The target is a head-tail attachment protein, or possibly one domain of it. The site lies near its C-terminus, where a helix runs out into a loop, and the binder is a nanobody of 115 residues.

Target sequence: MANWRDLNRKALGDVHRQFQIPAVYLTHAGGIPVPVRVRLHRKAEQANGYSEFDFGMAGNVATMSDTIIFEAAAVEGSVLSSAHVIFSADEAYNTGASFPERRGYIRVEVSAMTKAELAKLLSVVDTTTPEWSEIFPSV

Starting nanobody: QVQLVESGGALVQPGGSLRLSCAASGFTGIPSVERWYRQAPGKEREWVAGMNVRLGITSYEDSVKGRFTISRDDARNTVYLQMNSLKPEDTAVYYCNVADGRDYWGQGTQVTVSS

The two are predicted to dock like this:
């Protein structure tokens, strides 16, 4: 961990970058893939009652969902529902409801793709273009 | 000057089999995704089968799963669709599609399943 001065600057501007993982955002099978770095919050990881979703939102109603947090600039200010976020050949999510942008980030409810759904998607999508290189790096 | 040339379409009786071929040329590498689509008269073109060559993944539309098999011959850069247990509902023009930075389409080959 960096010293407190470095952490404070990161807390002001880029704390979310340290916890982001690479993925590809794809609105549909024939769409243009967008390389992104996102935070993934699985509902099991939210089990301690803490959730960014609860902070500043509904207060006392919790709908526990998997969520992904996007940098708004990376997705031109919006995330479509029924789009795909692919992390690997074995892990991907479909997008649902998105929340209003806050401080340059968009939080989106997601549902995990089954292995069969993901295999079908990857069997029709060209994954050799540069947008995929961070999550499919070997060849 | 990518070219896709499809062949193997024919008239067959229900329960019969066909093997469609798609010979690909002009690619500067191994294609990423190879797919088969079909279009019946008056209907939209629908996906039938796909192969992500790099990841080794194949998948099929539910109505053809277990009856159709997509495969490739790397030496000839040719994609096949083996179609077994054909039904009248499989009657369509079948199109080969290859994705390599952009989509490329063949001319289509007619498959007719009729008694």

Numbering is sequential along each chain, with no antibody scheme applied. All structures here are modelled, and every verdict on binding is a prediction drawn from them, not a measurement.

The target presents Ala119, Lys120, Leu122, Ser123 and Val124 on the helix, then Val125 to Thr128 and Phe136 in the loop. Each mutant of the nanobody is compared with the reference, the best design so far, which is initially the starting sequence.

Does binding survive Arg54 to Asp intact? No, it is predicted to weaken. In CDR2, Arg54 lies against the target's Phe136 and hydrogen-bonds to its backbone. The mutant has no reliable docked structure, but a short, negative side chain plausibly suits this spot poorly.

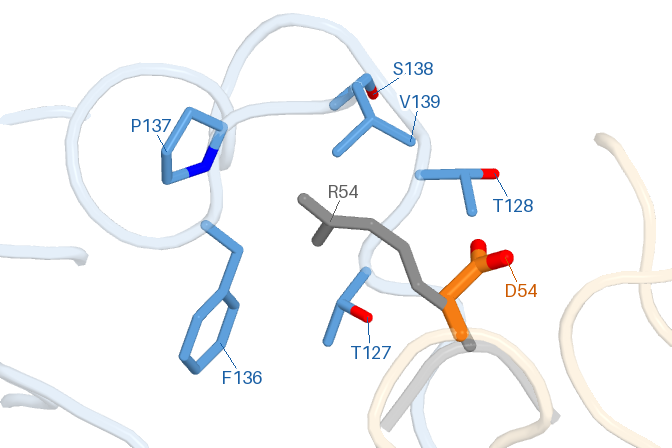
Arg54 to Asp near target Thr127, Thr128 and Phe136, with the old side chain gray, the new one orange and target residues blue. Only one of the repeated predictions is pictured each time, with dashes for its possible hydrogen bonds; the discussion ignores those that don't recur across predictions.

How does Ile57 to Tyr rate for affinity? Negative, most likely. This CDR2 isoleucine rests on Ala119 and Leu122 of the target helix. The mutant cannot be placed with confidence, perhaps because an aromatic ring is too bulky there.

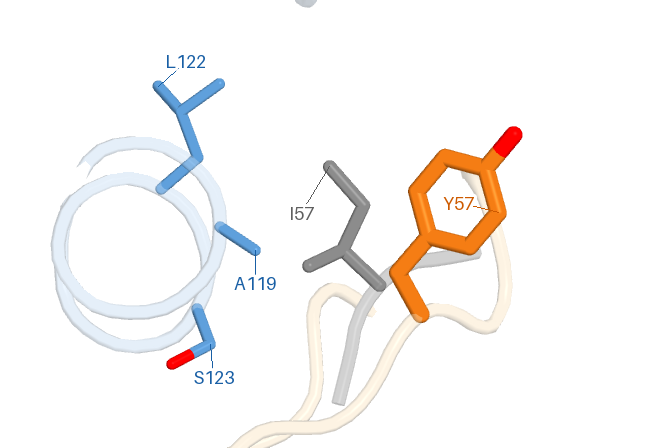
Ile57 to Tyr, laid onto the reference pose beside target Ala119, Leu122 and Ser123.

Is Ile30 to Lys with Glu34 to Met a gain or a loss? Seemingly a loss, by prediction. In CDR1, Ile30 has no lasting target contact and Glu34 only grazes the target's Ser123. The mutant's placement is uncertain, and such sparse contacts do not explain why.

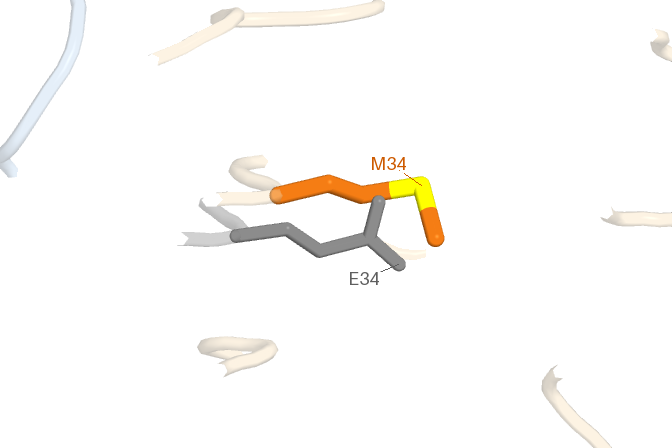
Glu34 to Met, with no target residue close enough to draw.

Should Leu55 to Met with Ser59 to Leu enhance or reduce affinity? It is expected to reduce it. In CDR2, Leu55 sits against the target's Leu122 and Phe136, and Ser59 against its Lys120. No dependable complex emerges. Methionine may fit the greasy patch less snugly, or leucine may crowd the helix.

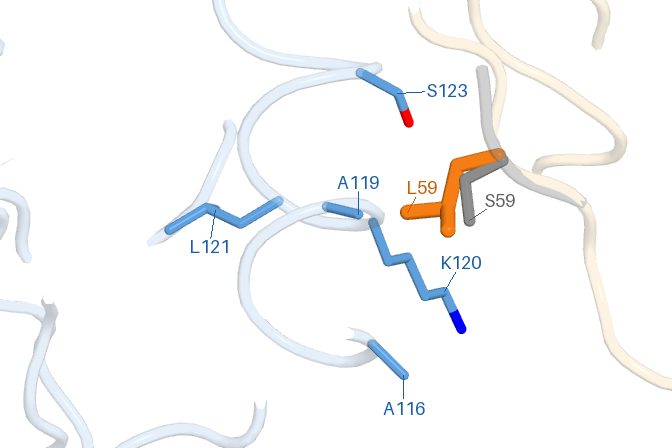
Ser59 to Leu, laid onto the reference pose near target Ala116, Ala119 and Lys120.

Is the Ile57 to Val mutant a poorer binder than the reference? No, it is predicted to be equivalent. One carbon shorter, valine keeps the target's Ala119 and lets go of Leu122. A compact aliphatic group apparently suffices, but with no advantage the reference stands.

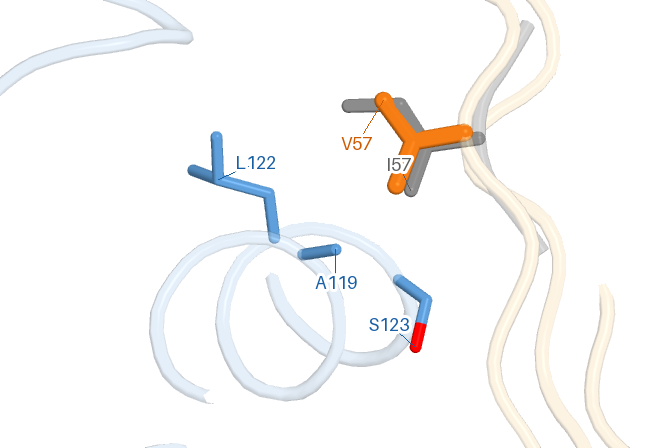
Ile57 to Val beside target Ala119, Leu122 and Ser123.

Does binding hold up under Ser59 to Asp with Gly101 to Pro? No, it weakens in the model. Ser59 touches the target's Lys120, and the backbone of Gly101, in CDR3, hydrogen-bonds to its Asp126. Aspartate might pair with the lysine, but proline stiffens the loop and has no amide hydrogen to donate. With no trustworthy pose, either could be responsible.

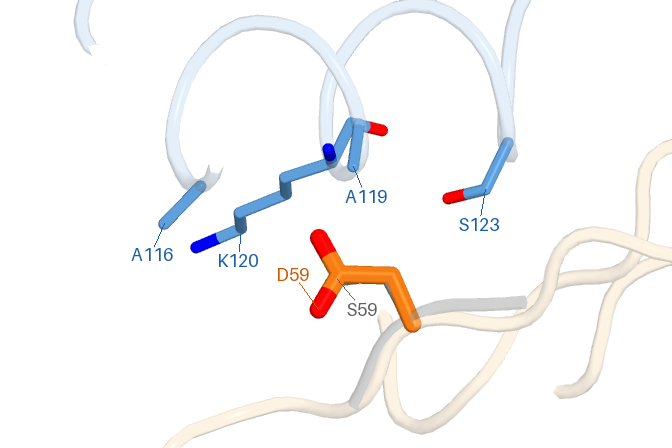
Ser59 to Asp, laid onto the reference pose near target Ala119, Lys120 and Ser123.

Is Asn52 to Trp with Gly101 to Ala positive, negative or null for affinity? Negative is the prediction. Asn52, in CDR2, hydrogen-bonds to the target's Thr127 and to the backbone of Leu122 and Val125. Tryptophan could hardly reproduce that network, and alanine may disturb the CDR3 backbone near target Asp126. The mutant docks uncertainly, and the two effects cannot be separated.

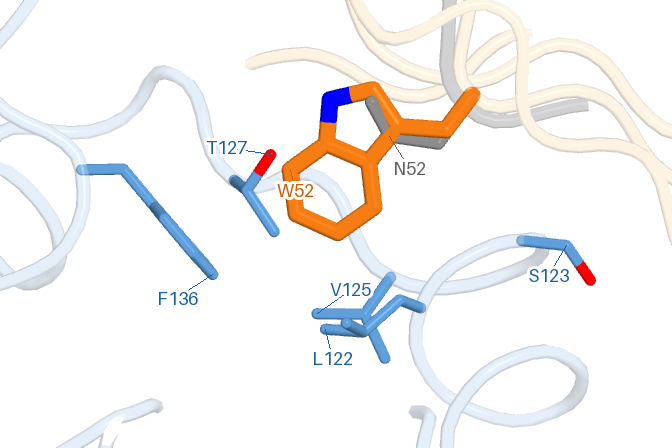
Asn52 to Trp, laid onto the reference pose among target Leu122, Val125 and Thr127.

Would you call Val33 to Gly with Gly50 to Ser a gain or a loss? A computed loss. Val33, in CDR1, nestles against the target's Val124, Val125 and Asp126, while Gly50, in CDR2, just brushes Ser123. No convincing pose results. Removing valine may leave a gap, and serine may lack room.

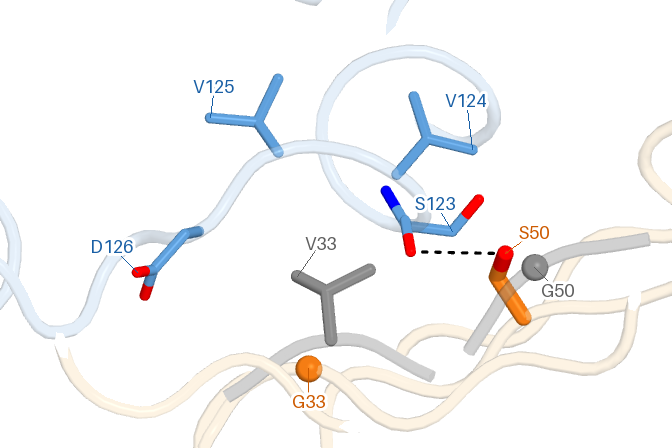
Val33 to Gly and Gly50 to Ser near target Ser123 through Asp126.

Is Leu55 to Thr expected to enhance affinity or reduce it? The expectation is a reduction. Leucine bridges the target's Leu122 and Phe136, whereas the threonine mutant finds no assured placement. A shorter, more polar side chain probably covers this hydrophobic pair badly.

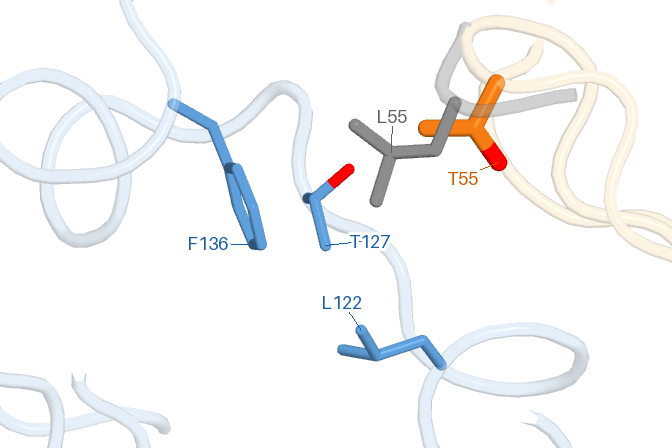
Leu55 to Thr beside target Leu122, Thr127 and Phe136.

Does Val33 to Ile with Arg54 to Lys make a poorer binder? No, an equivalent one in the model. Ile33 keeps the target's Val125 and Asp126 and trades Val124 for Ser123. Lys54 loses arginine's hydrogen bond and only skims the target around Phe136. Either both mutations are tolerated or they offset each other, and neither is kept.

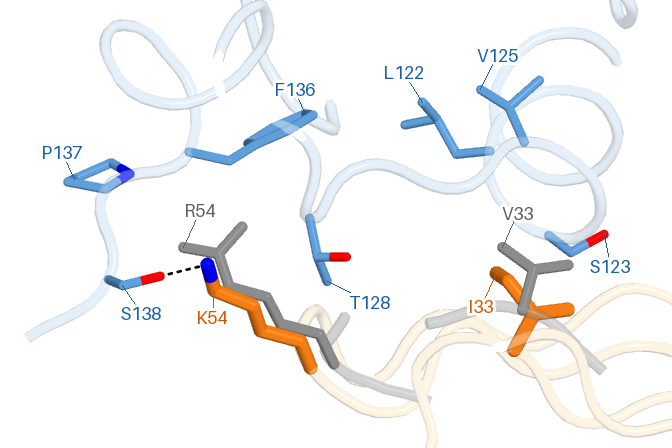
Val33 to Ile and Arg54 to Lys, with target Ser123, Val125, Thr128 and Phe136.

Does binding survive Glu34 to Gln with Arg54 to Gln? Yes, and it is predicted to improve. Gln34 makes no persistent target contact. Gln54 retains the hydrogen bond to the target's Phe136 backbone, adds one to Thr127, and lies against Thr127 and Thr128. Binder Leu55 also reaches Thr127, while binder Ser32 loses its bond to that residue's backbone. A neutral amide seems well matched to the threonines, though removing the charge at 34 may contribute too. This mutant becomes the reference.

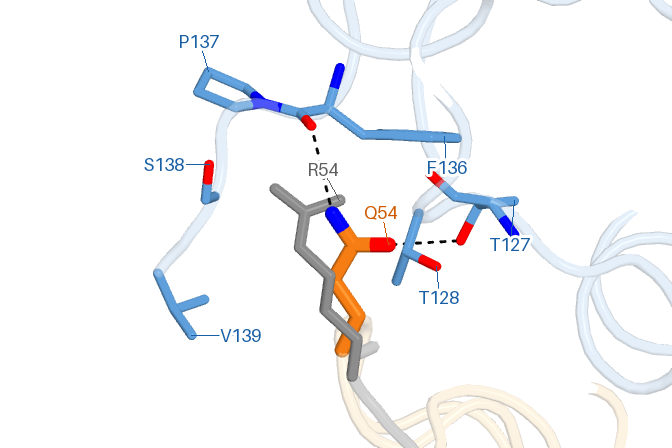
Arg54 to Gln near target Thr127, Thr128 and Phe136.

How would you rate Thr58 to His for affinity? Null, most likely. This CDR2 threonine is on the fringe of the target's Ala119 and Ser123, and histidine holds no regular contact. Little seems to be at stake, and the mutation is left behind.

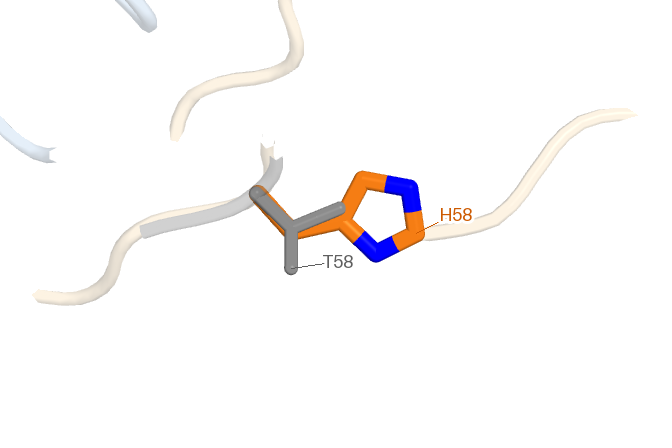
Thr58 to His, with no target residue near enough to draw.

Is Arg35 to Pro a gain or a loss for binding? Seemingly a gain, and the predicted margin is large. In CDR1, Arg35 touches the target's Val124 and hydrogen-bonds to its backbone; proline keeps only the nonpolar contact. The backbone bond between binder Met51 and target Ser123, also seen at the start, firms up. Binder Ser59 shifts from the target's Lys120 to Ala119, and binder Val33 leaves Asp126. A small, rigid ring may let the helix end settle better than a long charged chain does, though the contacts hardly explain so large an effect. This is the new reference.

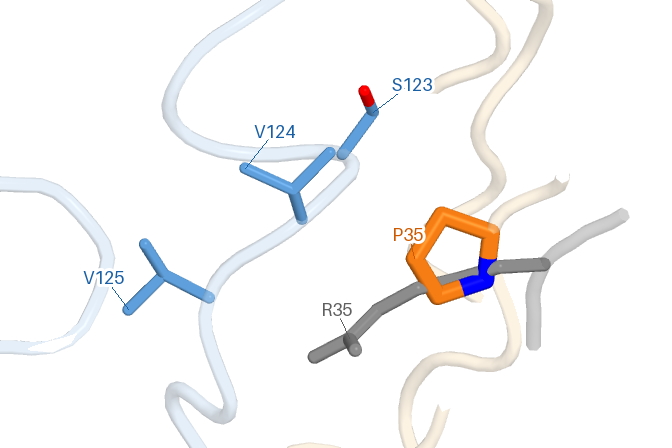
Arg35 to Pro beside target Ser123, Val124 and Val125.

Should we expect Gln54 to Lys with Ile57 to Tyr to enhance or reduce affinity? A sharp reduction is expected. Lys54 bonds to the target's Phe136 backbone but abandons Thr127 and Thr128. Tyr57 keeps the target's Ala119 and Leu122 and reaches Ala89, hydrogen-bonding to its backbone. Binder Ser32 and Val33 pick up contacts, but framework Trp47 loses target Val124, and Met51 loses its backbone bond to target Ser123. The ring may pry the nanobody away from the helix, consistent with its earlier result alone, though lysine may share the cost. The reference stays.

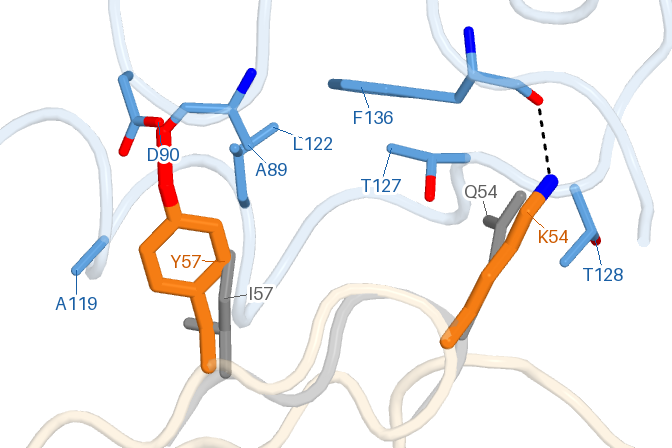
Gln54 to Lys and Ile57 to Tyr, with target Ala89, Ala119, Leu122, Thr127 and Phe136.

Is the Asp100 to His mutant a poorer binder than the reference? No, it is computed to be equivalent. In CDR3, Asp100 sits near the like charge of the target's Asp126, and histidine replaces that with a hydrogen bond. Binder Ser32 also bonds to the target's Thr127 backbone, and binder Val33 meets Ser123. The contacts do not show why this brings no benefit, and the mutation is not kept.

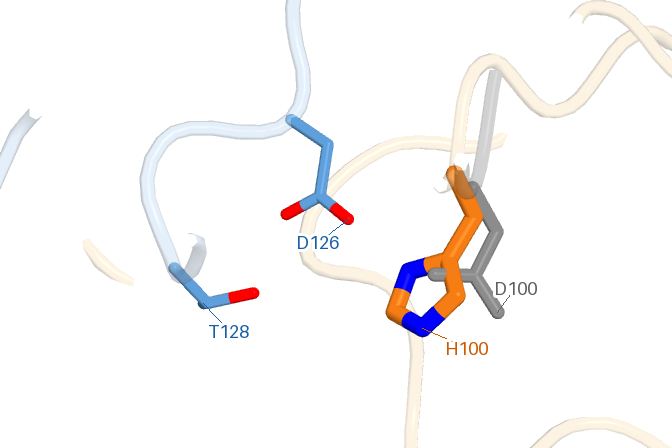
Asp100 to His near target Asp126 and Thr128.

The best design overall carries Glu34 to Gln, Arg35 to Pro and Arg54 to Gln. It has a confidently modelled interface and is predicted to bind far better than the start.

Final nanobody: QVQLVESGGALVQPGGSLRLSCAASGFTGIPSVQPWYRQAPGKEREWVAGMNVQLGITSYEDSVKGRFTISRDDARNTVYLQMNSLKPEDTAVYYCNVADGRDYWGQGTQVTVSS

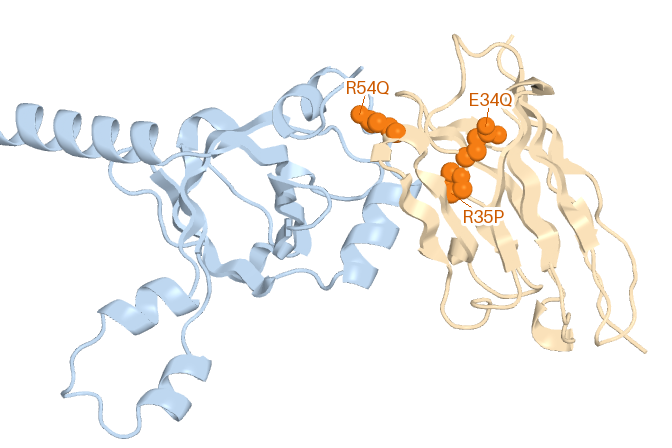
The final complex, target pale blue and binder pale orange, with side chains that differ from the start as orange spheres.

What, then, does this target want? The predictions favor compact nonpolar groups along its helix: binder Pro35 with Trp47 against Val124, isoleucine or valine at 57 against Ala119, and Leu55 across Leu122 and Phe136. Valine at binder position 33 covers target Val125, and Met51's backbone pairs with Ser123. Toward the target loop they favor neutral hydrogen-bonding groups, with binder Asn52 and Gln54 on Thr127 and Ser32 on Asp126.

They argue against aspartate at binder position 54, threonine at 55 and tyrosine at 57. Glycine at 33 and replacements at 50, 52, 59 and 101 call for caution, though these fare worse only in pairs. Extra hydrogen bonds alone promise little here, since the largest predicted gain comes from a side chain that gives one up.